We start with a minibinder of 67 residues, modelled against a BolA/IbaG family iron-sulfur metabolism protein from unclassified Enterobacteriaceae. The binder lays its fifth strand along the edge of a target strand, while its helix and N-terminal loop lean on a neighbouring target helix.

Here is the target: MLQIKIKNKLKTIFNPVYLKIDSSNHVHNVIKSFKYHLNIIIVSDNFINQDFITRHRSIYNALTNELINDIHALSLHTYTIKEWKKL

And here is the starting design: QLPRNFEIRFSDGTVARVRGDRLSIRRPDGTVKTGSRKEAVREINRLADEIKKSDDKFSLEMIAFAN

Predicted starting complex, target first:
């Protein structure tokens, strides 16, 4: 299942203290493709001293196959533990 | 490598959008600055630094599209 595959991959690479993946199946009103809209919240201290583009590029690269084959849109929110606590 | 089409939504309402080779940045007051994709990483990081200084609850969201 796509969510479990993505979750396991991100856990292995980023060792997050919190990882939430929300998905919806979207039947495109124009046509028909069963592709997913994913929202990912990931909290990891692997992001310390990384600018936001570097964090998001790392996640995008980790999910390249899933983005090509299964995902229509991906919304990413990345935080260190310190940043997460400020929310 | 970044997607060909994506956008960054900042917590202050600023949107940086990349479509192919074009970058556009729309600020909360409605002003729009345009540029090239080659500048996107530098400009988005500059925006992040600027907005983080003025917004204690800074966050950003990256949205990537298939088309």

The binder's M62, A64 and A66 make backbone hydrogen bonds with the target's L76, L74 and H72. Binder L2, V41 and I44 gather around target I53, and binder F58 and L60 rest on target F52.

All structures and outcomes here are computed, inferred from predicted interfaces rather than measured. Each round modifies the best design so far, which I call the baseline.

We begin with I8->R, in the binder's first strand. According to the structural model, this substitution sharply decreases binding to the target. I8 only grazes target I53, yet with arginine there the binder can no longer be placed reliably. A long, charged side chain probably suits this nonpolar neighbourhood poorly, or disturbs the binder's own fold. We keep the starting design.

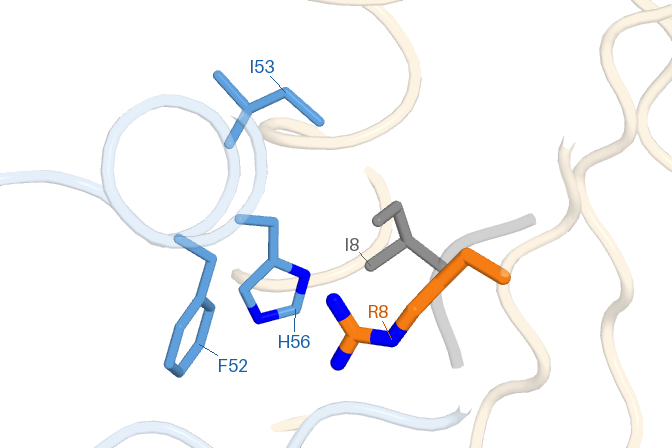
I8->R beside target F52, I53 and H56, with the old side chain in gray, the new one in orange and target residues in blue. Here and below, any dashes link polar atoms that lie close in one sampled model; the text counts only contacts that most of the models share.

Next come two loop substitutions, L2->Q and D56->H. Due to this pair, the predicted interaction is undermined. L2 lies against target I53 and R57, while D56 only brushes target K86. The variant has no trustworthy pose to inspect. Losing leucine's hydrophobic cover is a plausible cause, but the two effects cannot be separated, and neither substitution stays.

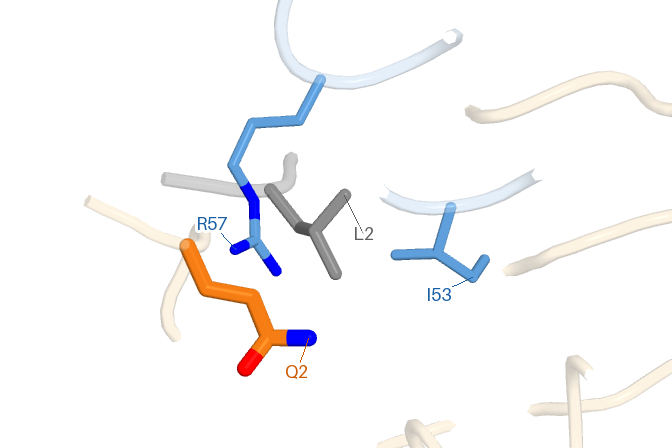
L2->Q with target I53 and R57.

Round three combines Q1->H, at the N-terminus, with L60->N, in the fifth strand. Predicted affinity afterwards: about unchanged. Position 1 skims the target with either side chain. The new asparagine retains leucine's contact with target F52 and adds a hydrogen bond to target H56, while binder F10 and N45 also gain contacts. Perhaps the cost of stripping water from a polar group offsets these gains. The baseline stands.

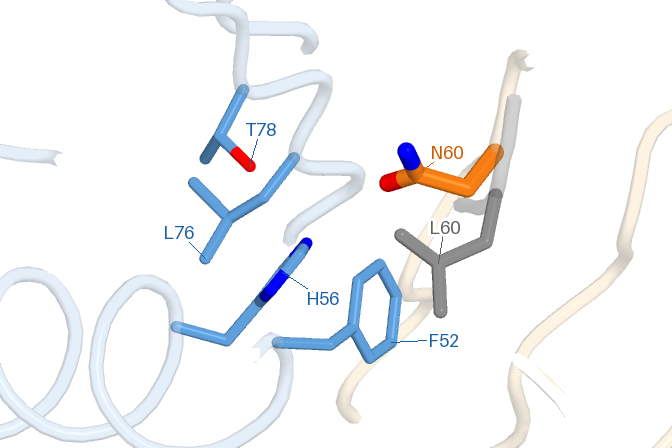
L60->N with target F52, H56, L76 and T78.

As for A64->I, further along that strand, the binder is predicted to hold the target more tightly. Alanine offers just its backbone hydrogen bond to target L74. Isoleucine preserves that bond and settles its side chain against target Y60 and L74, apparently covering a hydrophobic patch that a methyl group cannot reach. Elsewhere, binder L60 gains contact with target H56, and binder F65 eases off target A73. This becomes the baseline.

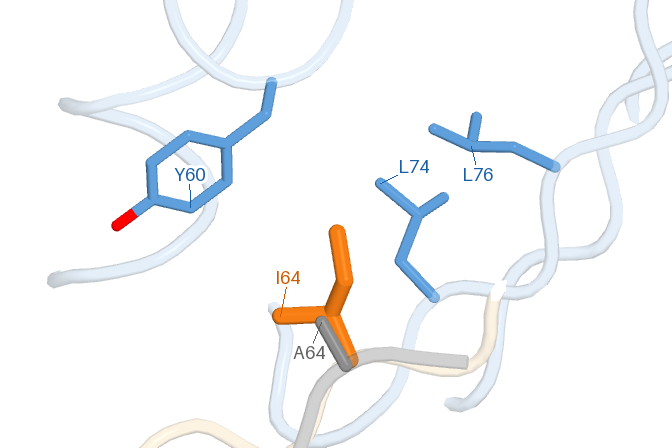
A64->I with target Y60, L74 and L76.

Now take P3->F, in the N-terminal loop, with M62->K, in the fifth strand. According to the model, they greatly decrease binding. P3 normally rests on target Y60, and M62 lies against target H56 while pairing with the backbone of target L76. Afterwards, no dependable arrangement emerges. A buried lysine charge could be responsible, as could a bulky ring replacing the rigid proline. We drop both.

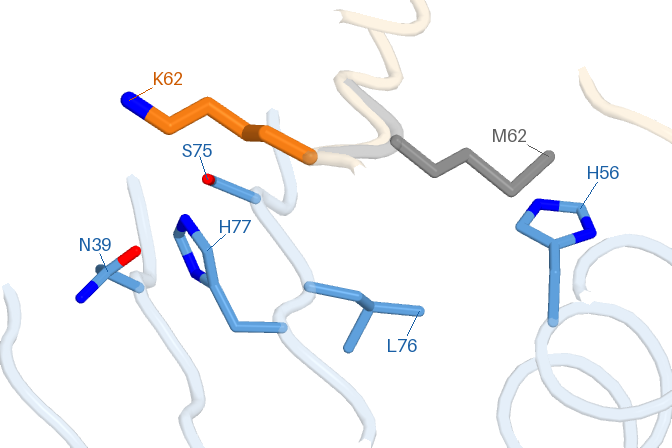
M62->K with target N39, H56, S75, L76 and H77.

Round six tries L60->A alone. Due to this substitution, the modelled interaction is reinforced. Leucine touches target F52 and H56, and alanine keeps only F52, but the binder's I8, F10 and I44 now all close in on that same ring. My reading is that trimming one side chain lets the ring sit deeper among the other hydrophobic residues. We carry A60 forward.

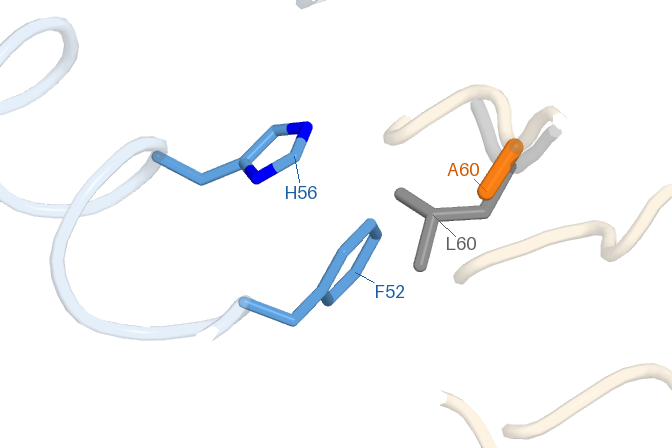
L60->A with target F52 and H56.

Then we have V41->A in the helix and F65->Y in the fifth strand. Computed affinity after the pair: improved. Alanine still meets target I53, as valine does, and the tyrosine only skirts target H72 and A73. These contacts do not explain the gain, and neither substitution can claim it alone. Both join the baseline.

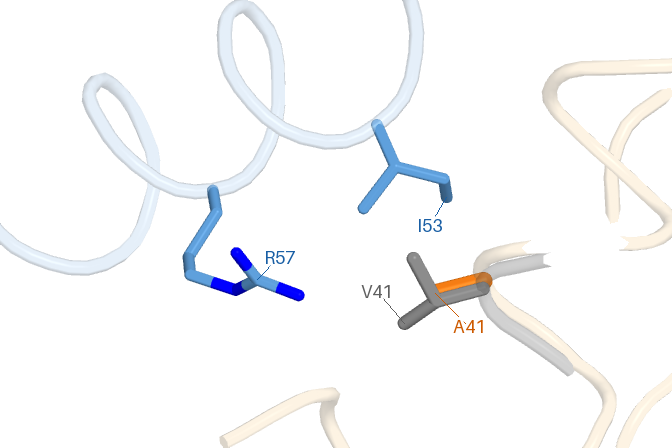
V41->A with target I53 and R57.

Turning to I64->V, the binder is expected to grip the target more loosely. Valine, one carbon smaller, keeps the backbone hydrogen bond and the contact with target Y60, but its side chain no longer nestles against target L74. This suggests that position 64 needs enough reach to span both. Isoleucine stays.

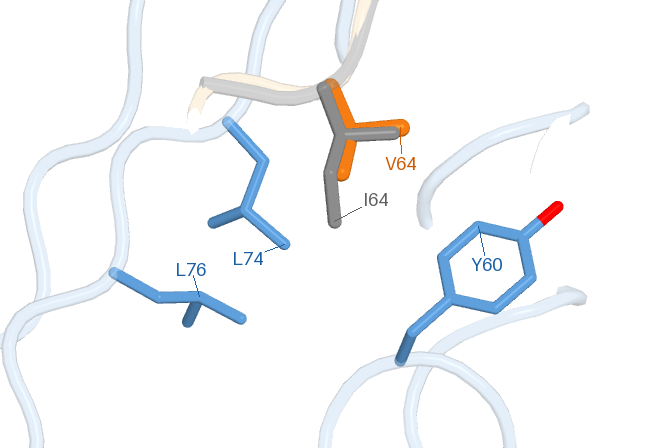
I64->V with target Y60, L74 and L76.

Round nine makes A48->V, in the helix. According to the structural model, this leaves binding essentially unaffected. Either side chain touches target F52, although with valine, binder F10 loses its contact with the ring. The added bulk may simply trade one contact for another, and we retain alanine.

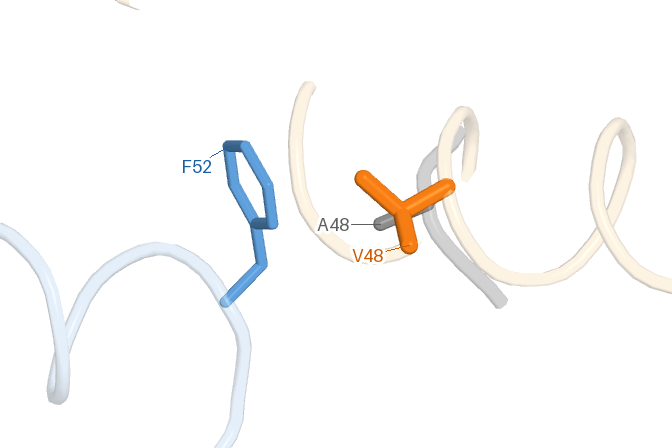
A48->V with target F52.

Staying in the helix, we try A41->G. With this substitution, the predicted interaction is largely undisturbed. Alanine sits against target I53, whereas glycine hardly reaches it, so that methyl contact seems to contribute little. The baseline keeps A41.

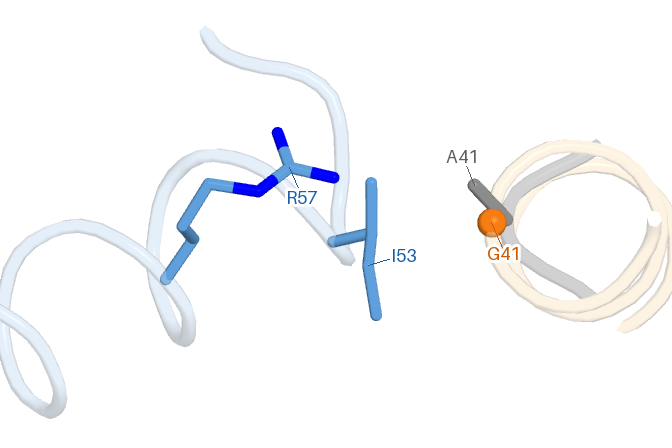
A41->G with target I53 and R57.

One helical turn along comes N45->W. Predicted affinity after this change: greatly reduced. The asparagine hydrogen bonds to target D51 and to the backbone of target F52 and I53. Tryptophan leans on D51 but makes none of those bonds, and binder L2, F10 and A41 lose hydrophobic contacts too. A small amide seems well suited to the exposed backbone at the start of the target helix, where a large ring may wedge the partners apart. N45 remains.

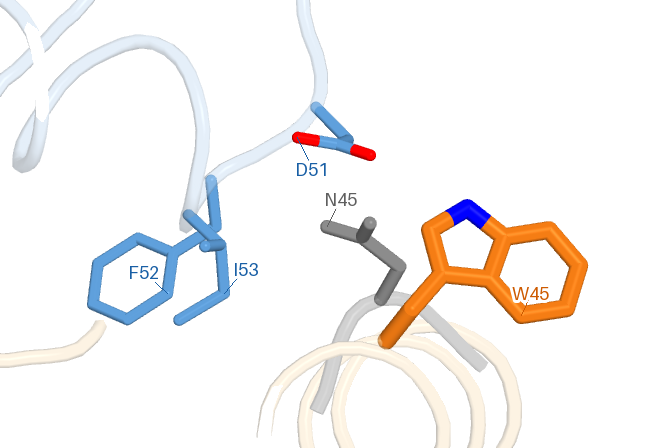
N45->W with target D51, F52 and I53.

With I8->V in the first strand and K57->R in a binder loop, the design is predicted to bind more tightly. Valine touches target F52 just as isoleucine does, and position 57 stays at the fringe of target K86 and L87. The new contact is elsewhere, between binder M62 and target Y60. That might reflect a subtle reseating, though we cannot assign it to either substitution. The baseline takes both.

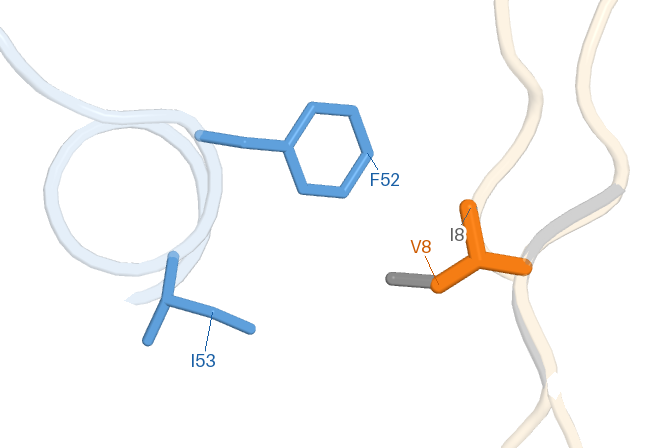
I8->V with target F52 and I53.

Round thirteen returns to the helix with A48->S. According to the model, binding stays about the same. Serine sits against target F52 much as alanine does. Taken with the valine result, this suggests that the position accepts several small side chains, even a polar one. We continue with alanine.

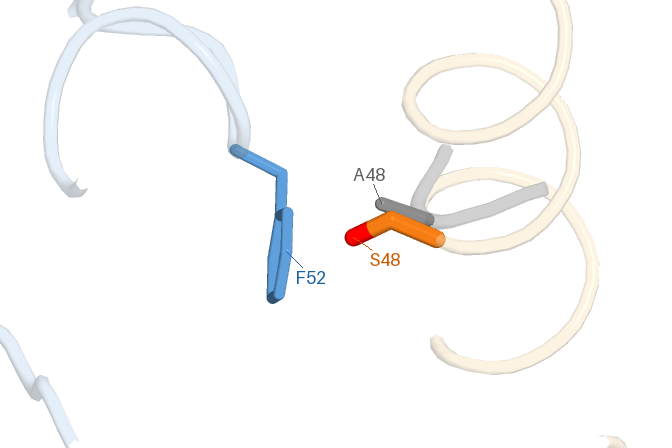
A48->S with target F52.

Next, A41->H in the helix comes with F58->K in a loop. Due to these substitutions, the computed interaction is severely undermined. Histidine keeps contact with target I53 and even adds a hydrogen bond to target R57, while lysine gives up phenylalanine's faint touch on target Y79 and L87. Binder Q1 and M62 lose contacts with target Y60, and binder K52 fits less closely against target E83. Crowding at 41 or the new charge at 58 could be to blame, and we take neither.

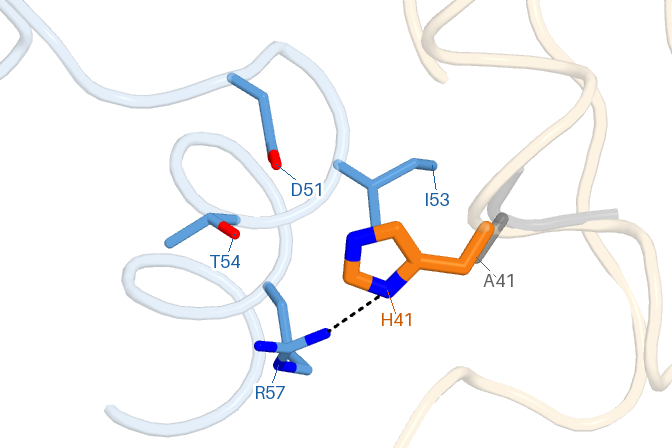
A41->H with target D51, I53, T54 and R57.

Now consider M62->I in the fifth strand, with N67->S at the C-terminus. Expected affinity afterwards: reduced. Isoleucine preserves the contact with target H56 and the backbone pairing with target L76, but misses target Y60, which also loses its hydrogen bond to binder Q1. Serine forfeits only a glancing contact with target K35. I suspect methionine's length matters, although this pair does not isolate it. The baseline holds.

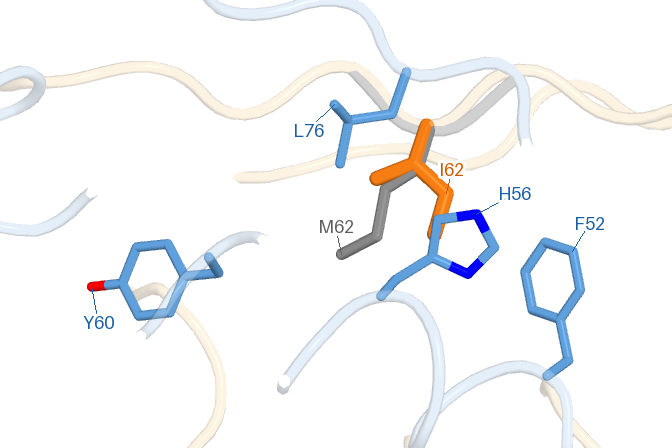
M62->I with target F52, H56, Y60 and L76.

As for S36->A in the fourth strand and K52->R in the helix, this variant is predicted to bind much like the baseline. Position 36 has no lasting contact with the target either way. Arginine, like lysine, forms a salt bridge with target E83 while sitting near the positive charge of target R55, so the electrostatic balance is probably similar. Neither substitution is adopted.

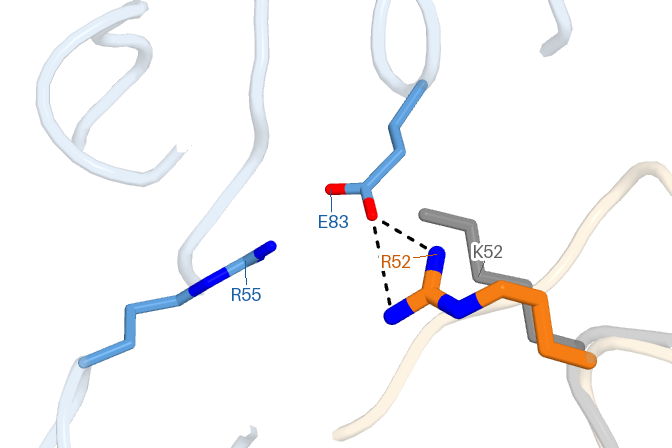
K52->R with target R55 and E83.

Round seventeen introduces E61->H in the fifth strand and A66->H in the loop beyond it. According to the structural model, the pair decreases binding. Position 61 still touches target H77 but loses glutamate's hydrogen bond to target S75. Position 66 keeps its backbone bond to target H72, while its side chain shifts to target L67 and hydrogen bonds to the backbone there. Binder Q1, K52 and S59 also shed contacts. The gains apparently fail to cover the losses, and we leave both behind.

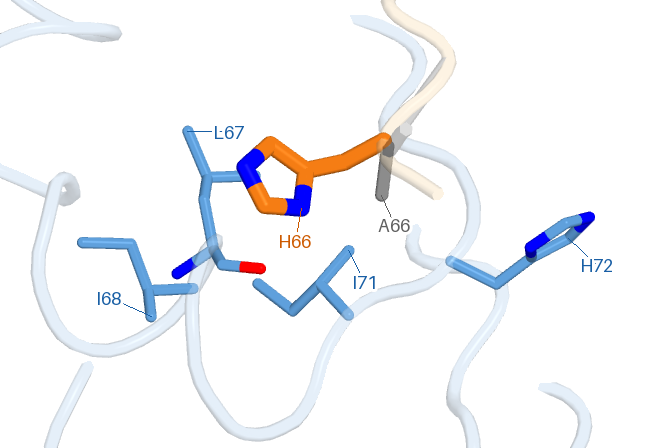
A66->H with target L67, I68, I71 and H72.

Then I44->R, in the helix, arrives with A66->S. Due to this combination, the predicted interaction is badly weakened. Isoleucine touches both target F52 and I53, whereas arginine reaches only I53, and binder Q1, L2 and N45 each lose an interaction. Serine retains alanine's contacts with target H72 and adds a hydrogen bond to the backbone of target I71. A charge in the hydrophobic cluster is therefore the likelier cause, though it is not tested alone. The baseline is unchanged.

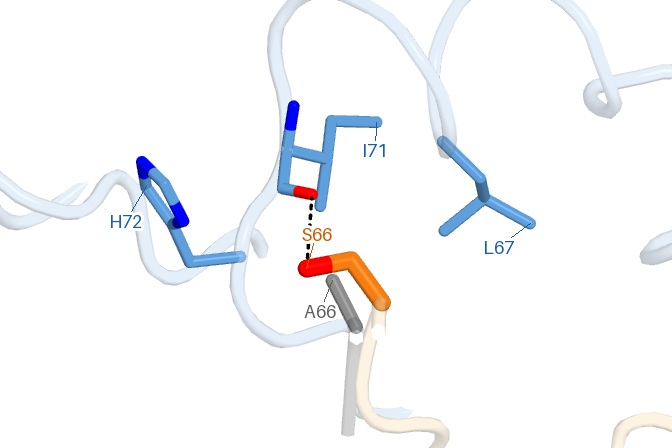
A66->S with target L67, I71 and H72.

The best design overall is the one from round twelve. It carries I8->V, V41->A, K57->R, L60->A, A64->I and F65->Y, has a confidently modelled interface, and is predicted to bind far better than the start.

Here is its sequence: QLPRNFEVRFSDGTVARVRGDRLSIRRPDGTVKTGSRKEAAREINRLADEIKKSDDRFSAEMIIYAN

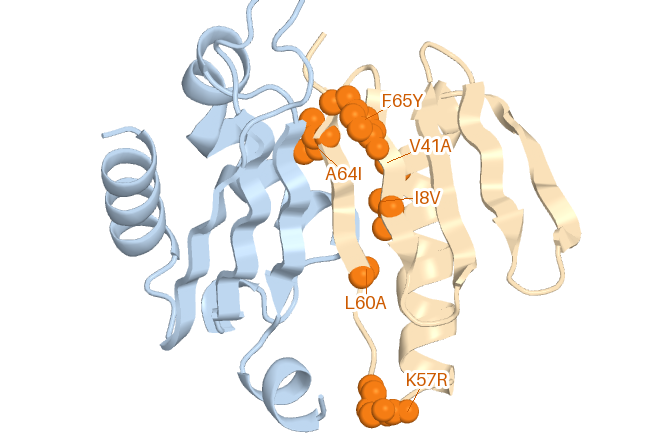
The whole final complex, with the target in pale blue, the binder in pale orange and side chains that differ from the start as orange spheres.

So what does this target want from a binder? The predictions favor a strand and adjoining loop that pair with the backbone of target H72, L74 and L76. Along that strand, they favor isoleucine at 64 to span target Y60 and L74 and, judging from paired substitutions, a long, nonpolar methionine at 62 and a glutamate at 61 that hydrogen bonds to target S75.

Around target F52 and I53, they favor a hydrophobic cradle built from binder positions 2, 8, 10 and 44, with a small alanine at 60 to leave room and asparagine at 45 to hydrogen bond with the start of the target helix. Binder positions 41 and 48 accept more than one small side chain, and 52 takes lysine or arginine opposite target E83.

They argue against arginine at 8, tryptophan at 45 and a shortened side chain at 64. With less certainty, because those substitutions come in pairs, they also argue against positive charge at 44, 58 or 62, bulk at 3 or 41, and a polar residue at 2.